A loop tyrosine, surrounded by side chains from both antibody chains, was the most distinctive residue of the site. The target was the M protein trans-acting positive regulator (MGA) HTH domain protein of Streptococcus ictaluri, or possibly one domain of it, and the binder was an antibody Fv. All structures and outcomes here were predicted rather than measured, and real binding may differ.

Target sequence: MKIDHLMTKDRSAQYQMMRSLHKVKNGLALKDLMTQLKLSKVTLIKYIDQLNHLFKDKEIVACLSSDEDSLYLEMSTYLSWTSIQSLLLEDSLSYQNE

Starting design: VH: EVQLVESGGGLMRPGGSLKLSCAASGFTFKDHDLSWVRQTPEKRLEWVAYIFNRRSNKYYADTEKGRFTISRDNAKNTLYLQLSSLKIEDTAMYYCVRLATDDTINEYWGQGTSVTVSS VL: DIKMTQSPSSMYASLGERVTFTCKASQDVDEAVSWFQQRPGKSPKTLIYRADELNDGVPSRFSGSGSGQDYSLTISSLEYEDMGVYFCLQALRLPPTFGGGTKLELK

Structure prediction before any mutation:
Amino acid sequence: MKIDHLMTKDRSAQYQMMRSLHKVKNGLALKDLMTQLKLSKVTLIKYIDQLNHLFKDKEIVACLSSDEDSLYLEMSTYLSWTSIQSLLLEDSLSYQNE
Amino acid sequence: EVQLVESGGGLMRPGGSLKLSCAASGFTFKDHDLSWVRQTPEKRLEWVAYIFNRRSNKYYADTEKGRFTISRDNAKNTLYLQLSSLKIEDTAMYYCVRLATDDTINEYWGQGTSVTVSS
Amino acid sequence: DIKMTQSPSSMYASLGERVTFTCKASQDVDEAVSWFQQRPGKSPKTLIYRADELNDGVPSRFSGSGSGQDYSLTISSLEYEDMGVYFCLQALRLPPTFGGGTKLELK
Repeated sequence: MKIDHLMTKDRSAQYQMMRSLHKVKNGLALKDLMTQLKLSKVTLIKYIDQLNHLFKDKEIVACLSSDEDSLYLEMSTYLSWTSIQSLLLEDSLSYQNE
Repeated sequence: EVQLVESGGGLMRPGGSLKLSCAASGFTFKDHDLSWVRQTPEKRLEWVAYIFNRRSNKYYADTEKGRFTISRDNAKNTLYLQLSSLKIEDTAMYYCVRLATDDTINEYWGQGTSVTVSS
Repeated sequence: DIKMTQSPSSMYASLGERVTFTCKASQDVDEAVSWFQQRPGKSPKTLIYRADELNDGVPSRFSGSGSGQDYSLTISSLEYEDMGVYFCLQALRLPPTFGGGTKLELK
């Protein structure tokens, strides 16, 4: 019942993270994402792991990947942003990471 | 000029193996995602495998997991598909596909290489 | 697996006609639908990504639309070079799956 309100908060931050990554061609610096979203590095890494788990569980051809300083969204060219929005709004998990 | 040239197809018996190659030229190979798609003798199109340009993940059609392996060599501008434990149902024309990027909104298909599996 | 249904298997039209192809998914595919043309004896060619985005070099007489489970491809005015087979693809979920195709023939 009330769990959807908690997931909406975490999901909202993850949605903004995905939207920012989707708008750019060459990834975003981790520091810039942390500043923009007002997140610690630990929380950012947690969100990355949660999103990659979600993509795998839902069998979506997408992943978040990083090098030393930047985060990239790799998303099949066949997928639309609507596909990602629907996935994030539809999914209600994240109990283990609250 | 963009070119994708598939090779390595042939006639095989069930249980055999082949490695298909796709030699690419005329574009920045490392910037593109790539995939393999096959067309059966009945003209049905079947998606086979997908590989990201950063090689973080590979994706396969679920029915044949473990039998096929997609790989790329960015130094040689070449995409590969290793086919193992071939079945008659693997008979098809195999196409290399260069997927679009944000800068290049032009998906390109090769000419295909033919694989025939028969007893 | 998500099934993509294209029916009928063949369509007939005259030059200059408006032609619409339809594709129905067995579940919502959230606009992750692409369209392909295969002319006789040729490799497939991508026309449309993500329900409605034209691939570069595709003539503007082609357009795509749809949402949820129902998608369409339209040729506003049929030209001779448009003869061939048209396929849809869902790529929301693994495995991506093609429709069976609709052959377009000149009346």

Binder residues carry the prefix VH or VL, and target residues have none. Numbering is sequential along each chain. Each trial made replacements in the parent, the best design up to that point.

Trial 1 combined VH D102W, VL R50Y and VL R93N. VH D102 had grazed K25. VL R50, in CDR-L2, had lain against Y78, L79 and S80 and hydrogen-bonded to the T77 backbone, while VL R93 had bonded to the K58 backbone. The variant was predicted to be a far weaker binder than the parent. It could not be placed reliably, so no contacts explained the loss.

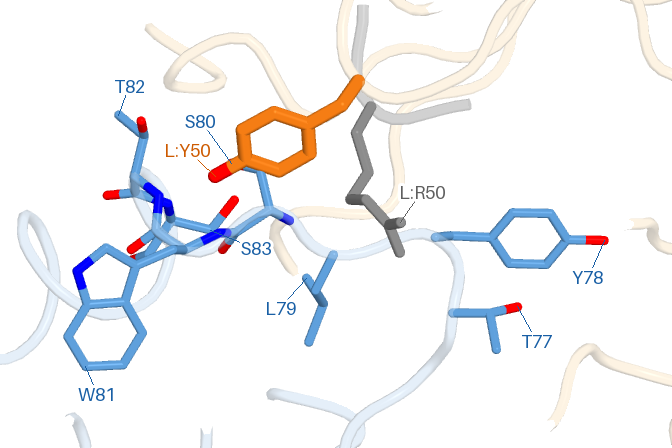
VL R50Y is overlaid on the parent's pose near T77, Y78, L79 and S80, with the old side chain gray, the new one orange and target residues blue. Each close-up shows one of several predicted models, with close polar atoms joined by dashes; some don't hold up in repeat predictions, and the text doesn't count them.

Trial 2 made VH F52W and VH N53T in CDR-H2. The phenylalanine had covered V61, E74, M75 and S76, and the asparagine had just reached E74. With these replacements, the complex was expected to form far less readily. No dependable pose emerged, though tryptophan may have been too bulky for this surface.

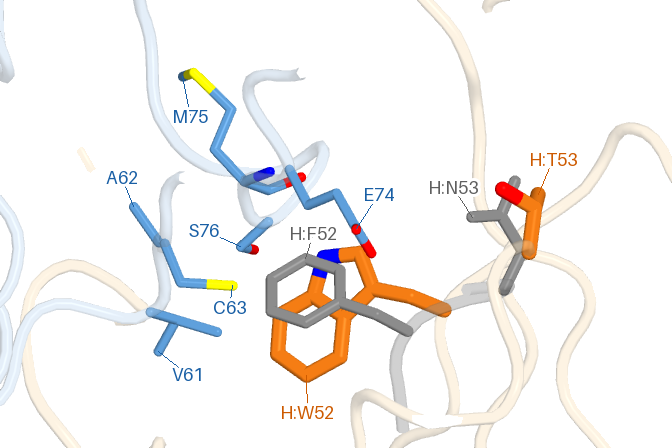
VH F52W and VH N53T are shown with V61, E74, M75 and S76.

Trial 3 paired VH F52N, at the same patch, with VL L92M in CDR-L3, where leucine had rested on I60. With this pair, predicted binding weakened sharply. The pose was again uncertain, but polar asparagine was plausibly a poor partner for nonpolar V61.

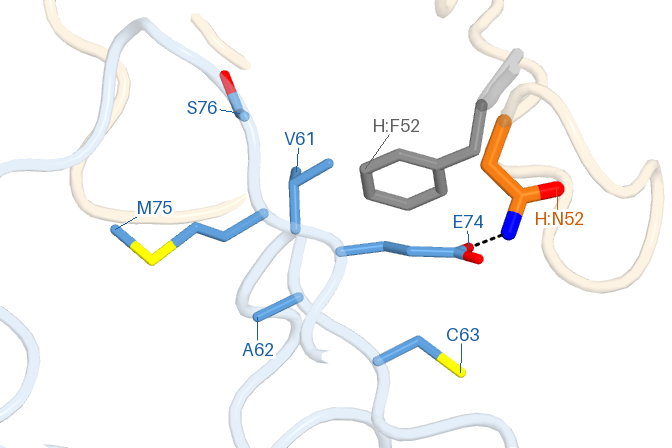
VH F52N is shown with V61, E74, M75 and S76.

Trial 4 made VH D102E, at the edge of K25, and VL L94T, where leucine had contacted E59 and V61 and shared a backbone hydrogen bond with E59. Introducing them lowered the computed affinity. The glutamate brushed H22 instead. The threonine kept its predecessor's contacts and added a bond to the E59 backbone, but VH R54 lost its backbone bond to E74, which may have outweighed that gain.

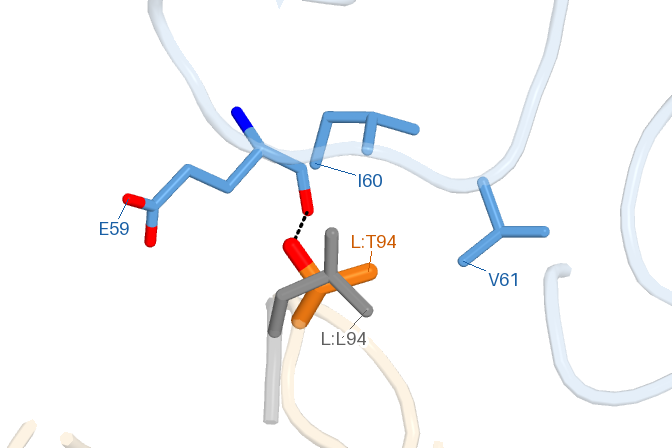
VL L94T is shown beside E59, I60 and V61.

Trial 5 made VH F52L and VH R55S, replacing the ring over V61 and E74 to S76, and an arginine that had scarcely met E74. Against the parent, still the starting design, the variant won on predicted affinity by a wide margin, and both replacements were carried forward. VH S55 hydrogen-bonded to E74 through backbone and side chain, while VH L52 packed only against E74. VH N57 eased away from C63, and VH D33 came close to the like-charged E74. A short hydroxyl side chain suits a carboxylate, and leucine may have made room for it, but neither replacement was tested alone.

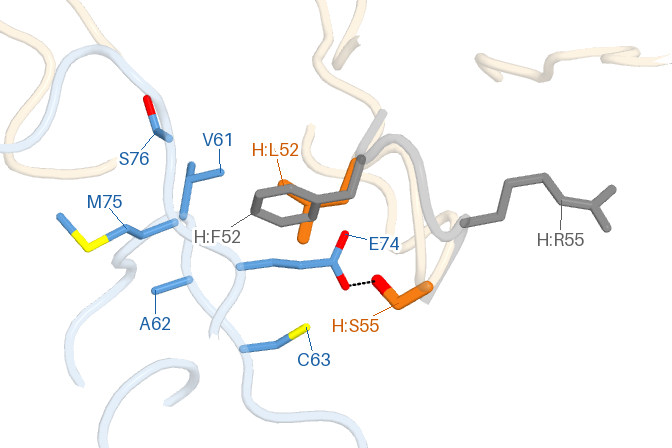
VH F52L and VH R55S are shown with V61, C63, E74 and S76.

Trial 6 combined VH A100L in CDR-H3 with VL E31G in CDR-L1. The alanine had lightly touched T77, and the glutamate S80 and T82. In the model, the variant engaged the target less strongly than the parent did. The leucine settled against T77, but the glycine made no lasting contact, and neighbouring VL D30 lost its hold on S80 and S83. Glycine's flexibility may have loosened that loop.

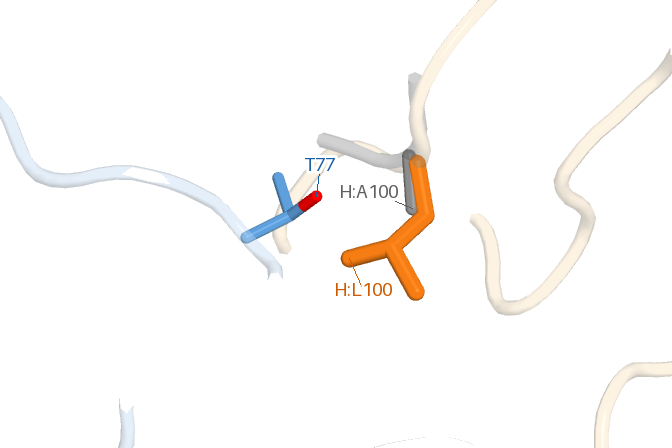
VH A100L is shown beside T77.

Trial 7 made VH S55G, removing the hydroxyl bonded to E74, and VL L92R, replacing a leucine that in this parent leaned on S83. The result was a much weaker predicted binder, with no trustworthy pose. Losing the hydroxyl or crowding a long, charged side chain into the interface could each have contributed.

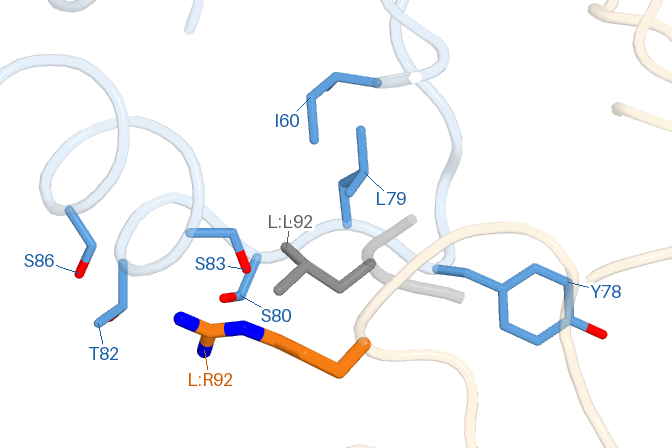
VL L92R is shown with I60, Y78, L79 and S83.

Trial 8 combined VH A100L, VL L94T and VL P96F. The alanine had skimmed T77, the leucine had met E59 and V61, and the CDR-L3 proline had made no stable contact. The complex was expected to form more readily, and this variant became the parent. VL F96 packed against V61 and Y78, VH L100 met T77, and VL T94 kept only the backbone bond to E59. VH Y50 gained a bond to the T77 backbone, VH L52 reached V61 and VL L92 reached I60, although bonds from VH E107 to Y78 and VL D30 to S80 disappeared. The other replacements had both appeared in losing variants, so a ring filling a hydrophobic gap was the likeliest explanation, though it was not isolated.

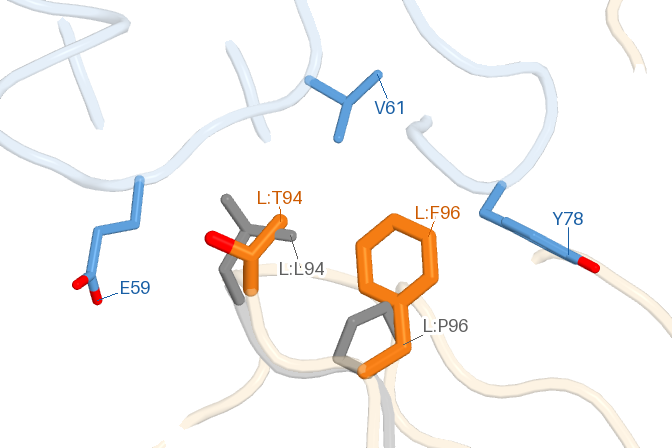
VL L94T and VL P96F are shown with E59, V61 and Y78.

Trial 9 made VH D102E, VL A32S and the reversion VL F96P. The aspartate had rested on K25, the alanine had grazed Y78, L79 and S83, and the ring had bridged V61 and Y78. With these replacements, modelled binding weakened greatly. The glutamate stayed on K25, and the serine met L79 and bonded to S83 and the S80 backbone. However, the proline lost the ring's contacts, and VH Y50 and VH L52 came off Y78 and V61, respectively. New hydrogen bonds apparently could not repay the lost packing.

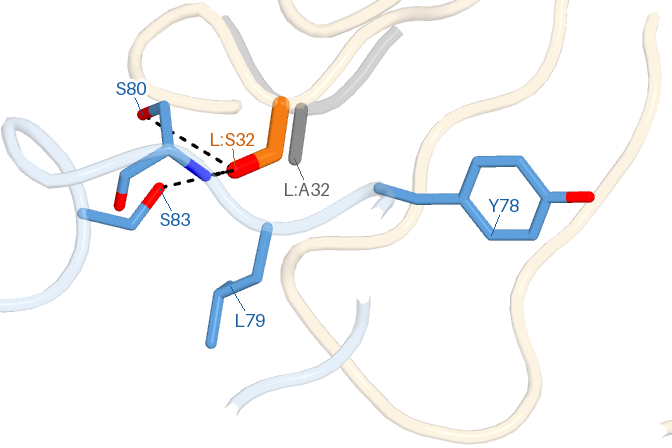
VL A32S is shown with Y78, L79, S80 and S83.

Trial 10 made VH D102E, VH D103E and VH T104E in CDR-H3. The first position had contacted K25, the second had formed a salt bridge with it, and the third had no steady partner. Introducing the glutamates left predicted affinity about the same, and the parent stayed. The salt bridge survived, while VH E102 only brushed K25 and VL L92 left I60. A flexible lysine could probably accommodate either acid's length.

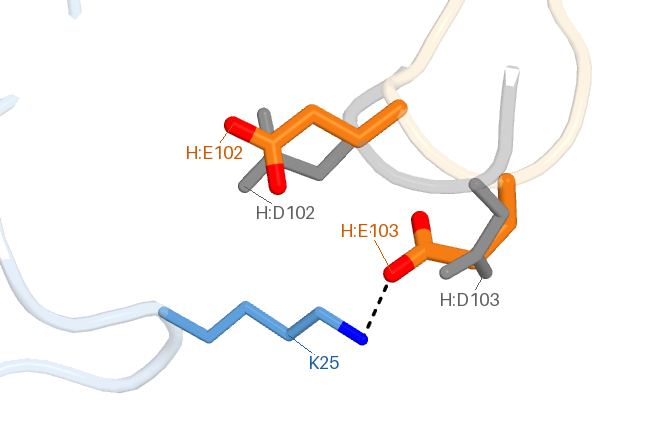
VH D103E and VH D102E are shown beside K25.

Trial 11 paired VH N53S, at the fringe of E74, with VH D103E, at the K25 salt bridge. The variant roughly tied with the parent on computed affinity and was not kept. The serine remained marginal, and this time the glutamate hardly reached K25, suggesting that the bridge contributed little.

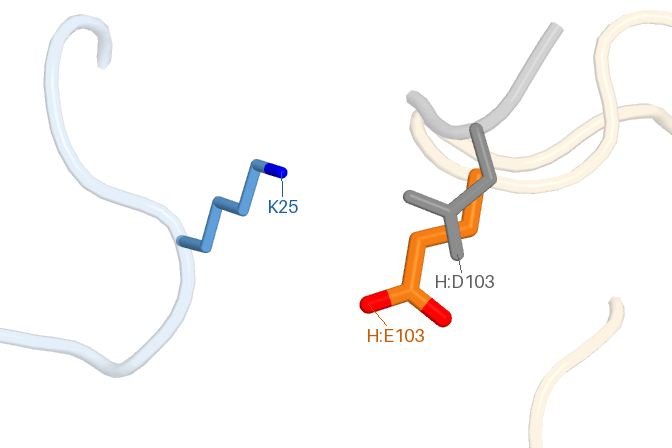
VH D103E is shown beside K25.

Trial 12 made VL Y49H, VL R50L and VL R93K. The framework tyrosine had grazed T77. VL R50 had bonded to the T77 and L79 backbones and lain on L79 and S80, and VL R93 had bonded to the K58 backbone. The variant was predicted to engage the target about as strongly as the parent, which was retained. The histidine made no steady contact, the arginines' bonds vanished, and VL D30 lost its bond to S83. Leucine still covered L79 and S80, and lysine kept a positive charge near K58, E59 and I60, which may have sufficed.

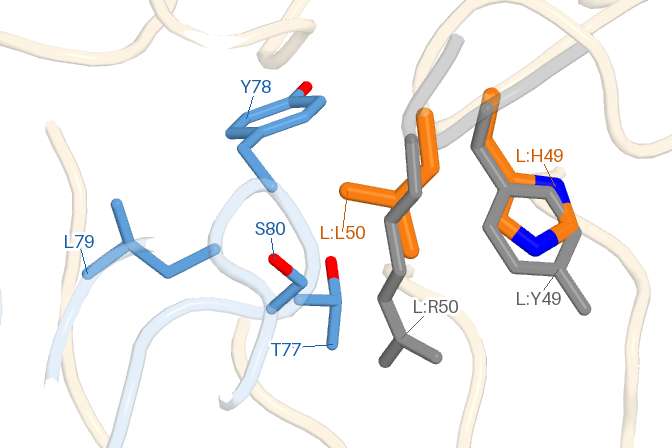
VL R50L and VL Y49H are shown with T77, Y78, L79 and S80.

Trial 13 made VH S55T, VL R50I and VL R93D, replacing the serine bonded to E74 and the same backbone-binding arginines. This variant was a weaker predicted binder than the parent. Threonine preserved the E74 bonds, isoleucine lay against Y78, L79 and S80 without hydrogen bonding, and aspartate only skimmed K58 to I60. A negative charge near E59 was one possible cause, as was VL L92 shifting from I60 to S83.

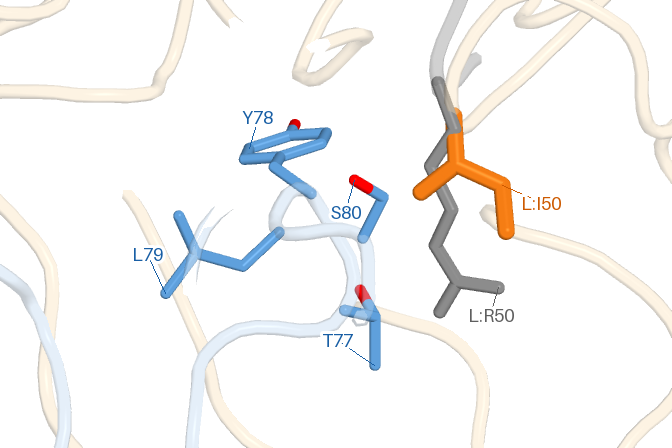
VL R50I is shown with T77, Y78, L79 and S80.

Trial 14 combined VH Y59M, VH E107V and VL R50K. The tyrosine had contacted V61, the glutamate Y78, and the arginine T77, L79 and S80. The complex was expected to form much less readily. Methionine stayed on V61, and lysine kept the T77 bond but traded L79 and S80 for Y78. Valine scarcely reached Y78, and VH Y50 lost both T77 and Y78. A looser grip on this target loop probably mattered.

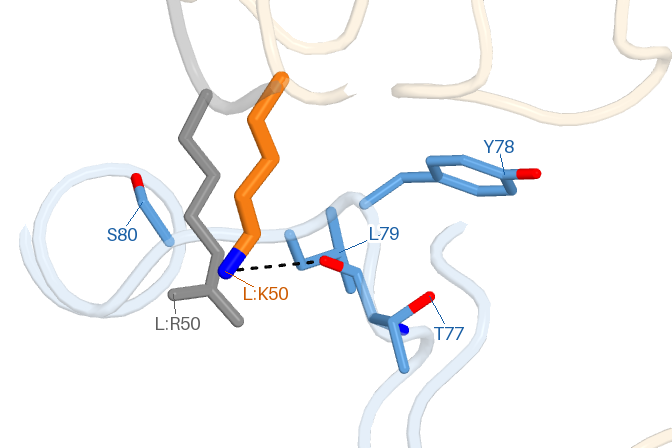
VL R50K is shown with T77, Y78, L79 and S80.

Trial 15 made VH N57F, VH L99N and VL L92F. The asparagine had brushed C63, VH L99 had packed against T77 and Y78, and VL L92 against I60. With these replacements, predicted binding weakened. VH F57 found no stable partner, VH N99 hydrogen-bonded to Y78, and VL F92 lay on L79, where VL R50 lost its packing. Trading nonpolar cover of Y78 for a polar bond may have been costly.

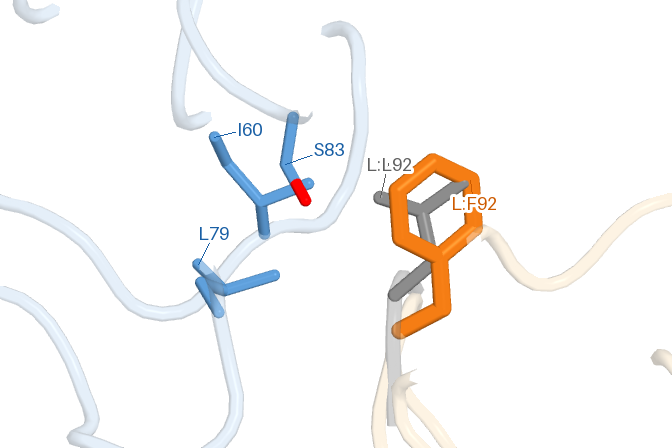
VL L92F is shown with I60, L79 and S83.

The best design came from trial 8 and was predicted to bind far better than the start. It carried VH F52L, VH R55S, VH A100L, VL L94T and VL P96F.

Final design: VH: EVQLVESGGGLMRPGGSLKLSCAASGFTFKDHDLSWVRQTPEKRLEWVAYILNRSSNKYYADTEKGRFTISRDNAKNTLYLQLSSLKIEDTAMYYCVRLLTDDTINEYWGQGTSVTVSS VL: DIKMTQSPSSMYASLGERVTFTCKASQDVDEAVSWFQQRPGKSPKTLIYRADELNDGVPSRFSGSGSGQDYSLTISSLEYEDMGVYFCLQALRTPFTFGGGTKLELK

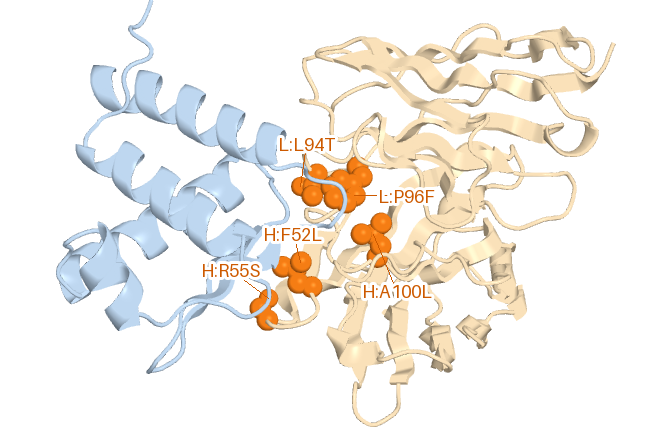
The whole final complex is shown with the target pale blue, the binder pale orange and side chains that differ from the start as orange spheres.

Because replacements always came in groups, preferences at single positions remained inferences. The predictions favored aromatic rings at VH 50 and VL 96 spanning V61 and Y78, with aliphatic side chains at VH 99, VH 100, VL 89 and VL 91 around T77 and Y78. At E74 they favored leucine at VH 52 together with a small hydrogen-bond donor at VH 55. The acids near K25 tolerated a change in length, and leucine at VL 50 was acceptable alongside lysine at VL 93. The predictions disfavored variants with tryptophan or asparagine at VH 52, glycine at VH 55 or VL 31, a replaced leucine at VL 92, or no positive charge at VL 93. Above all, they argued against giving up packing around Y78, even in exchange for new hydrogen bonds.